Interviewer: The target is the putative ATP-dependent RNA helicase TDRD12 from Bombyx mori.

Target sequence: LSKPKICWSQNKNTVKLKILIAGIEDYKLKIEDRAVAFSANHCDVEYGFKLELYGVVDVNKSRHSNKGQYVLVTMTKLMCRNWLALT

Starting antibody Fv, numbered sequentially along each chain (H: heavy, L: light): VH: QVQLVQSGAEVKKPGASVKVSCKAFGYTFTGHWMHWVRQAPGQGLEWVGWINPNEGFTNYAQKFQGRVTMTRDTSISTAYMELSRLRSDDTAVYYCARWDIKWDEGAFDVWGQGTMVTVSS VL: DIQMTQSPSSVSASVGDRVTIACRASQWISSYLNWYQQRPGKAPQLLIYASSSLQSGVPSRFSGSGSGTDFTLTINSLQPEDFATYYCQQNWNYPYTFGGGTKLEIK

Here is the predicted structure of the unmutated complex.
Amino acid sequence: LSKPKICWSQNKNTVKLKILIAGIEDYKLKIEDRAVAFSANHCDVEYGFKLELYGVVDVNKSRHSNKGQYVLVTMTKLMCRNWLALT
Amino acid sequence: QVQLVQSGAEVKKPGASVKVSCKAFGYTFTGHWMHWVRQAPGQGLEWVGWINPNEGFTNYAQKFQGRVTMTRDTSISTAYMELSRLRSDDTAVYYCARWDIKWDEGAFDVWGQGTMVTVSS
Amino acid sequence: DIQMTQSPSSVSASVGDRVTIACRASQWISSYLNWYQQRPGKAPQLLIYASSSLQSGVPSRFSGSGSGTDFTLTINSLQPEDFATYYCQQNWNYPYTFGGGTKLEIK
């Protein structure tokens, strides 16, 4: 099970996660109040990970999309403050 | 100075293939993804696909799957798009365009001058 | 695929006029919307990215606004060189898609 490279950024209200897999046609992403899980099969390689998040997110206001060059996950923080780390 | 320079106009018969080149100047060629966009006469813009010039990975619009091949030669900073089994409705100007990305905000910030491909019987 | 609908398809205006061009997405795209200008016989050029951010070198008479599904490009004090076709483009979700274009003609 391959773990894709990720990077992230934040402001007081949001956490953005980039999952660096390009050209993906299909993927599964689950956002829970304190976790995010990703899985996909791409070019006969199985990718996946689960992250336990530093803080709590509002699942109903969190989104994700396929940007072509990566998958973007935008999570709305439940508490408007900076996290010390992603996890 | 950042610039994309494309090969010259082509006239082809139906069933033939065409290969258009796009040479990059003024930036690290492998540092940006290259896209191809076409425009039929009097029509709008249509995305064809992209290539990651560093790794050579490609992705094509479904409409062009099986007919388009995108390649590159990093030693001369040049991207290529080849379209096969040409039809009259492939007549268009074909552009290469650099995708510039500022973390999550992307756009086509530099375009080639375009290559007219005419397919006529 | 996300469909991008531009309106109007064409507009006639005079030098000095204020022109507004609309672009609507078929689904929510946040602010991931670009505007391009294409002068006759030329390649497109980036005007605005991320809905409202002006590309370097673009005159300040151009501005963009909107988020979600409804976006506008505004040209204040229209100049002769602004006679062109304008395209919006979403980059929220793959595949990226363009609007059908708005042709700006001088009266």

All structures and outcomes here are predictions rather than measurements, and real binding may differ.

What does H:Asp104→Glu in CDR-H3 do?

Designer: It scores far below the starting design, which remains the running best. H:Asp104 forms a salt bridge with target Lys16 and rests against target Leu72. With glutamate, the antibody cannot be placed reliably. The charge is unchanged, so the extra methylene may be more than this site can accommodate.

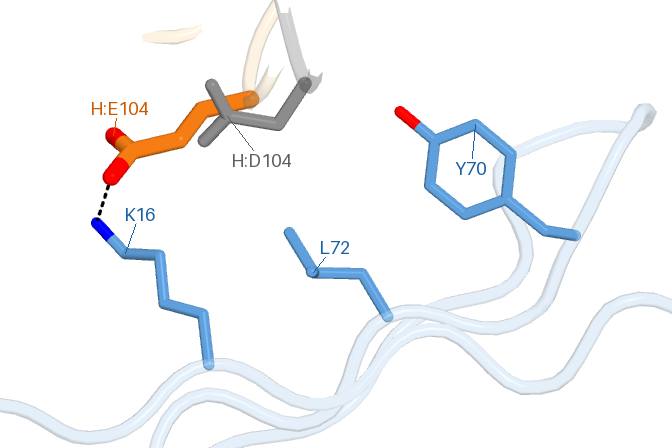
H:Asp104→Glu with target Lys16, Tyr70 and Leu72, showing the old side chain in gray, the new one in orange and target residues in blue. These views use one predicted model apiece and draw its polar contacts as dashes; only those that persist from model to model count as bonds in the text.

Interviewer: How about L:Tyr96→Asn in CDR-L3?

Designer: Predicted affinity is about the same, and the tyrosine stays. It lies against target Lys67 and hydrogen bonds to that residue's backbone, whereas asparagine finds no lasting partner. L:Asn93 also loses its packing against target Ser65. New contacts may compensate: H:Trp33, H:Ile101 and L:Trp92 reach target Gly68, Gln69 and His64, respectively.

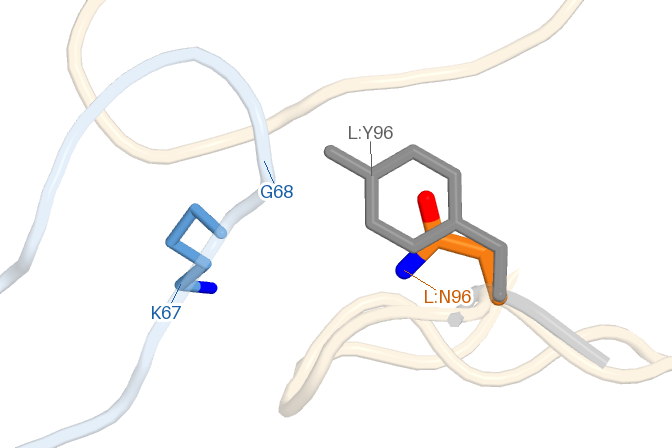
L:Tyr96→Asn with target Lys67 and Gly68.

Interviewer: What happens with L:Trp28→Asp in CDR-L1?

Designer: It is expected to enhance affinity greatly, and this variant becomes the running best. Tryptophan only grazes target Arg63. Aspartate settles against that arginine with a salt bridge and a backbone hydrogen bond. L:Ser30 also gains a hydrogen bond to it, and L:Trp92 meets target His64. A small acidic residue probably suits this positive charge much better than a bulky ring does.

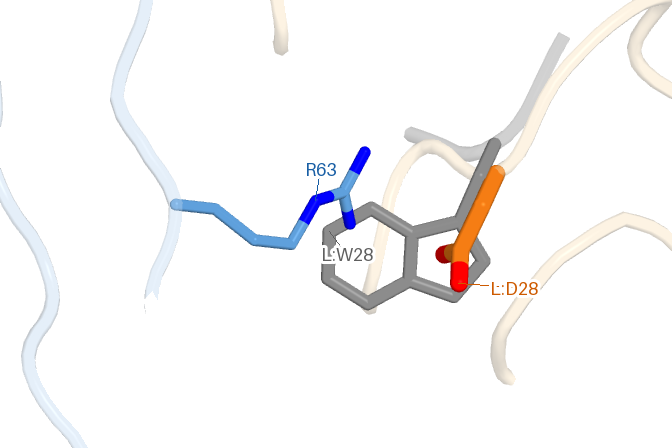
L:Trp28→Asp with target Arg63.

Interviewer: And L:Tyr94→Lys in CDR-L3?

Designer: It is a much poorer predicted binder than the running best, so it is dropped. Tyrosine sits against target Asn66 and Gly68, with a backbone-to-backbone hydrogen bond to the former. Lysine keeps that bond and the glycine contact but no longer packs against the asparagine. Elsewhere, H:Trp50 loses target Gly23 and H:Trp103 loses target Cys7. A flexible, charged chain seems a poor substitute for a flat ring.

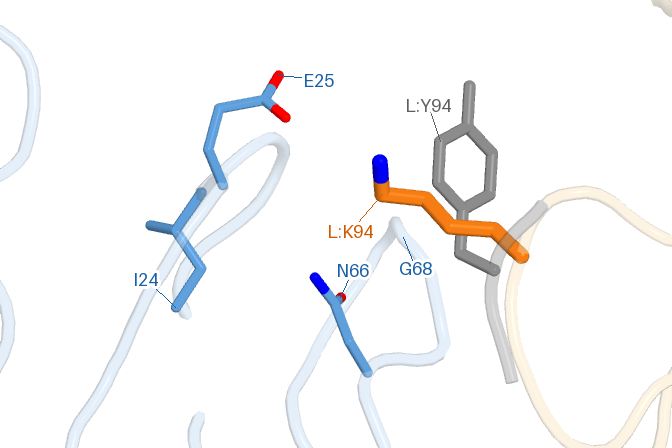
L:Tyr94→Lys with target Ile24, Glu25, Asn66 and Gly68.

Interviewer: What about L:Tyr94→Leu?

Designer: It underperforms the running best in silico and is set aside. Leucine keeps the backbone bond and touches target Lys67 and Gly68, but it too gives up packing against target Asn66. Other contacts shift both ways, with H:Asn59 bonding to target Glu25 and L:Tyr96 no longer packing against target Lys67. Hydrophobicity alone apparently cannot replace the ring.

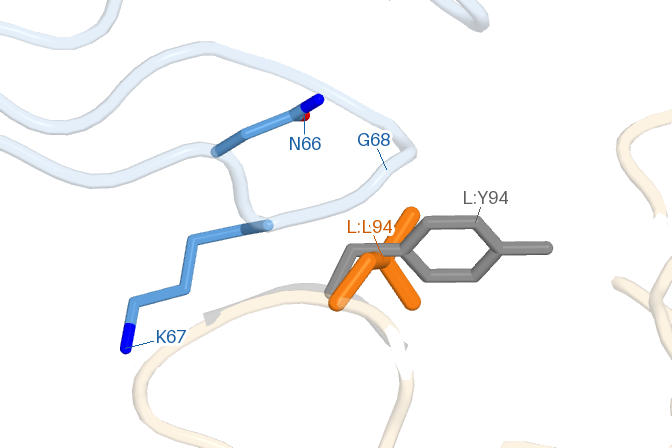
L:Tyr94→Leu with target Asn66, Lys67 and Gly68.

Interviewer: How does H:Asp104→Gln fare?

Designer: Predicted affinity is far lower, so aspartate stays. Neutral glutamine cannot form the salt bridge to target Lys16, and no dependable binding arrangement emerges. Taken with glutamate, this suggests that the short side chain matters. Both replacements are longer, so the contribution of charge is not isolated.

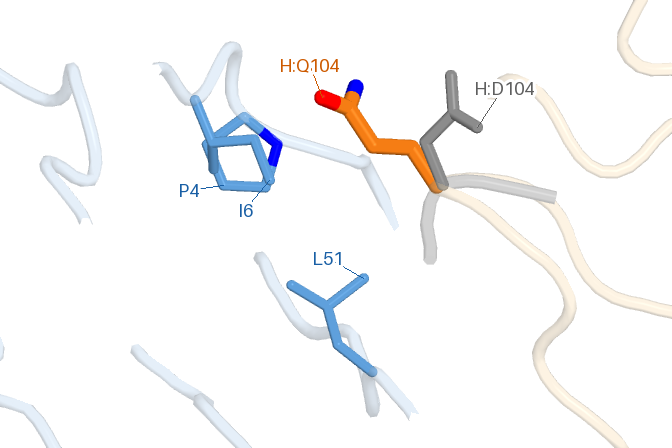
H:Asp104→Gln, with the old binder laid onto the new pose and target Pro4, Ile6 and Leu51 drawn.

Interviewer: And L:Tyr94→Phe?

Designer: This variant scores above the running best and replaces it. Phenylalanine preserves the backbone bond to target Asn66 and the packing against target Asn66 and Gly68, which supports a preference for an aromatic ring. The contacts are unchanged, so they do not explain why removing the hydroxyl helps.

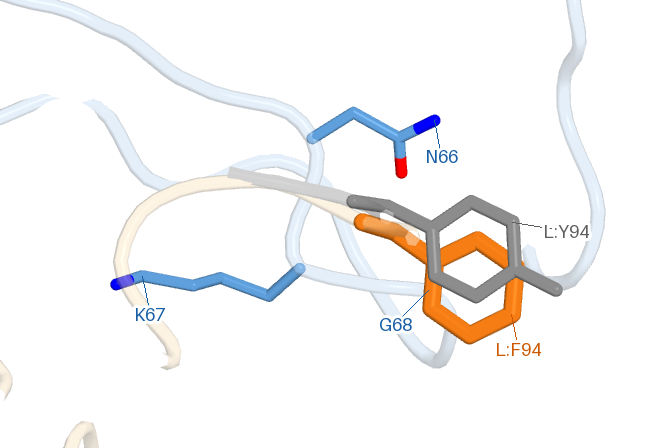
L:Tyr94→Phe with target Asn66, Lys67 and Gly68.

Interviewer: What does H:Trp103→Asp do in CDR-H3?

Designer: It is expected to reduce affinity sharply and is not kept. Tryptophan spreads across the target's strand residues Cys7, Trp8, Ser9, Lys16 and Lys18, with backbone hydrogen bonds to target Lys18 and Tyr70. Aspartate retains only the bond to target Lys18. Despite the nearby lysines, this patch seems to need broad coverage more than another negative charge.

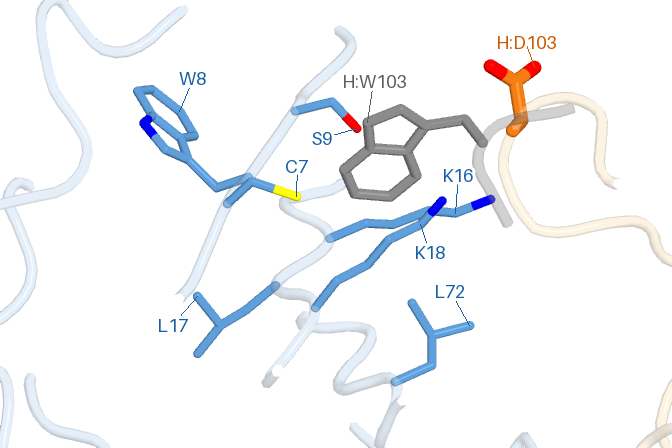
H:Trp103→Asp with target Cys7, Trp8, Ser9, Lys16, Leu17, Lys18 and Leu72.

Interviewer: How about L:Tyr32→Trp in CDR-L1?

Designer: It scores far below the running best, which stands. Tyrosine nestles against target Lys67 and Leu72, while the tryptophan variant has no trustworthy placement. The larger ring may not fit, though there is no reliable structure to show that.

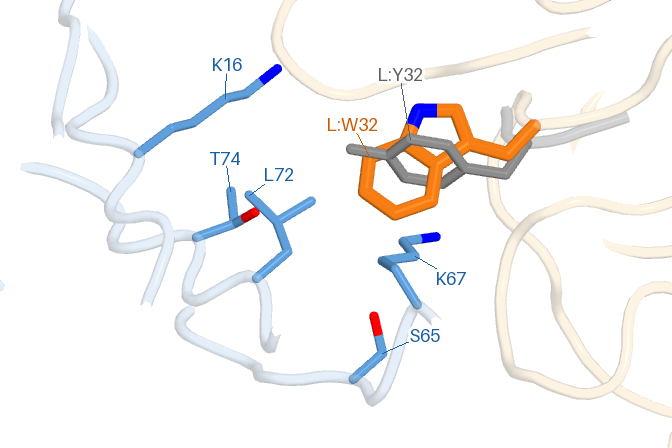
L:Tyr32→Trp with target Lys16, Ser65, Lys67, Leu72 and Thr74.

Interviewer: What comes of L:Asn93→Phe in CDR-L3?

Designer: It gives a much poorer predicted binder, so asparagine stays. Asparagine touches target Ser65 and hydrogen bonds to the backbone of target Asn66. Phenylalanine touches both, but its ring cannot supply that bond, which may account for the drop. L:Asp28 also loses its packing and backbone bond with target Arg63.

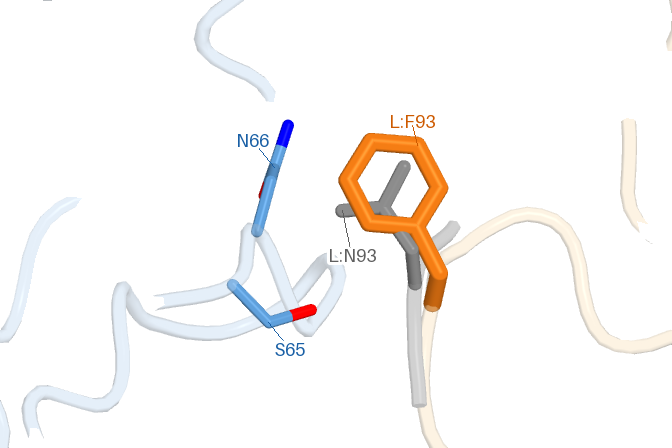
L:Asn93→Phe with target Ser65 and Asn66.

Interviewer: And H:Trp50→Phe in CDR-H2?

Designer: It underperforms by a wide margin in silico and is dropped. Tryptophan contacts Gly23 in a target loop, whereas phenylalanine meets target Gln69. Some contacts appear elsewhere, but H:Trp33 loses target Ala22, and both H:Trp103 and H:Asp104 lose backbone bonds to target Tyr70. The larger ring may help seat the heavy chain so that those bonds can form.

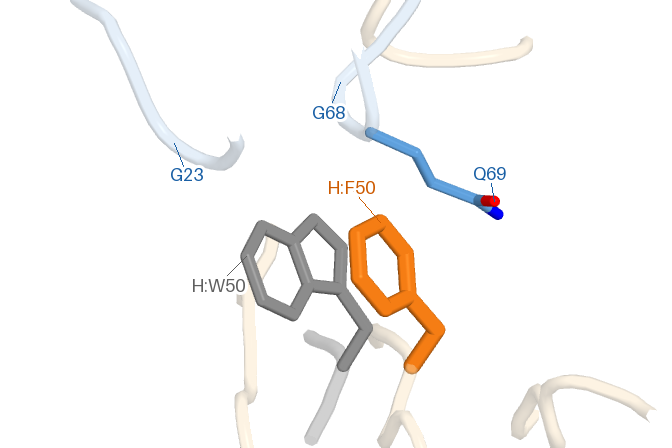
H:Trp50→Phe with target Gly23, Gly68 and Gln69.

Interviewer: What about L:Asn93→His?

Designer: Predicted affinity is higher, making this the running best. Histidine trades asparagine's contacts for a hydrogen bond to target Ser65. Around target Lys67, H:Asp104 and L:Asn91 gain hydrogen bonds, while L:Trp92 loses its backbone bond and L:Tyr32 its packing. Given the phenylalanine result, a ring seems welcome here provided it can hydrogen bond.

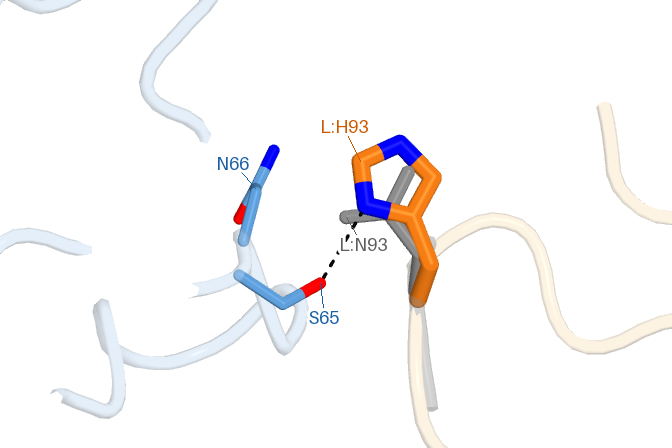
L:Asn93→His with target Ser65 and Asn66.

Interviewer: How does L:Tyr32→Val compare?

Designer: It scores far below the running best, so tyrosine is retained. The tyrosine now only brushes target Lys16, Lys67, Leu72 and Thr74, yet valine leaves the antibody's position uncertain. Such light contacts do not explain so large an effect. Since tryptophan also fares badly, tyrosine's size and shape may be what counts.

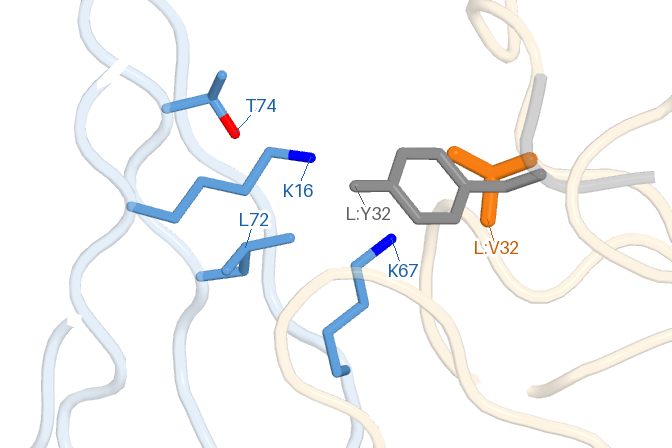
L:Tyr32→Val with target Lys16, Lys67, Leu72 and Thr74.

Interviewer: And H:Trp50→His?

Designer: Predicted affinity is much lower, and the edit is not kept. In the running best, tryptophan lies against target Gly68 and Gln69, while histidine makes no consistent contact. As with phenylalanine, H:Trp103 and H:Asp104 lose their backbone bonds to target Tyr70, again suggesting that a smaller ring cannot support the surrounding interface.

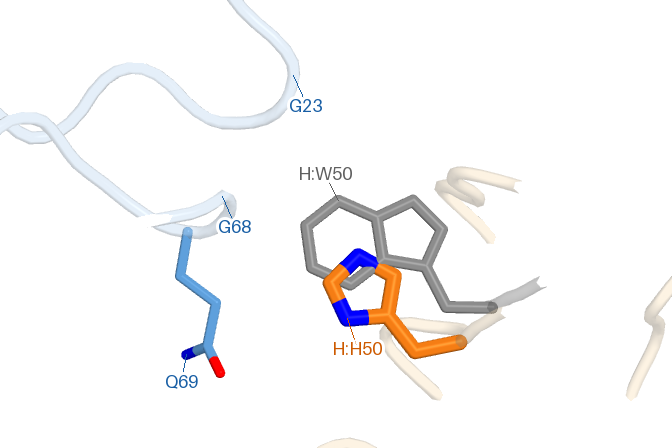
H:Trp50→His with target Gly23, Gly68 and Gln69.

Interviewer: Which design ranks highest overall?

Designer: The one combining L:Trp28→Asp, L:Tyr94→Phe and L:Asn93→His. It is a far better predicted binder than the start, and its interface is modelled with confidence.

Final sequence: VH: QVQLVQSGAEVKKPGASVKVSCKAFGYTFTGHWMHWVRQAPGQGLEWVGWINPNEGFTNYAQKFQGRVTMTRDTSISTAYMELSRLRSDDTAVYYCARWDIKWDEGAFDVWGQGTMVTVSS VL: DIQMTQSPSSVSASVGDRVTIACRASQDISSYLNWYQQRPGKAPQLLIYASSSLQSGVPSRFSGSGSGTDFTLTINSLQPEDFATYYCQQNWHFPYTFGGGTKLEIK

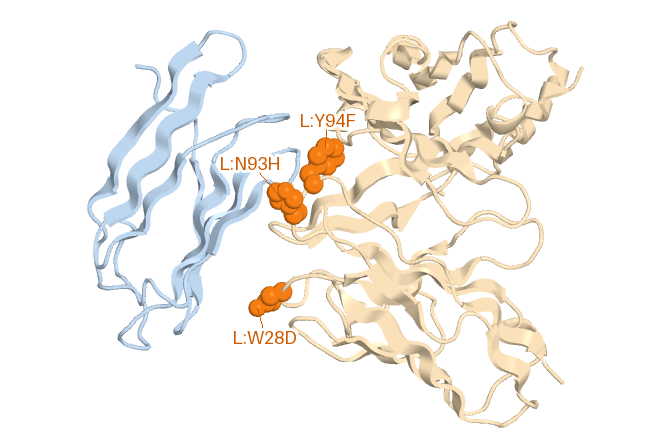
The whole final complex, with the target in pale blue, the binder in pale orange and the side chains that differ from the start as orange spheres.

Interviewer: What does this target want from a binder?

Designer: In the heavy chain, the predictions favor the broad ring of H:Trp103 across the target's strands, the short acidic H:Asp104 beside target Lys16, and H:Trp50 against the target loop at Gly68 and Gln69.

In the light chain, they favor L:Asp28 opposite target Arg63, a hydrogen-bonding side chain such as L:His93 by target Ser65, and an aromatic ring, preferably L:Phe94, over target Asn66 and Gly68. L:Tyr32 is worth keeping despite its light contacts, whereas L:Tyr96 tolerates asparagine.

They disfavor lengthening H:Asp104, shrinking H:Trp50 or H:Trp103, resizing L:Tyr32, replacing L:His93 with a nonpolar ring, or taking the ring away from L:Phe94.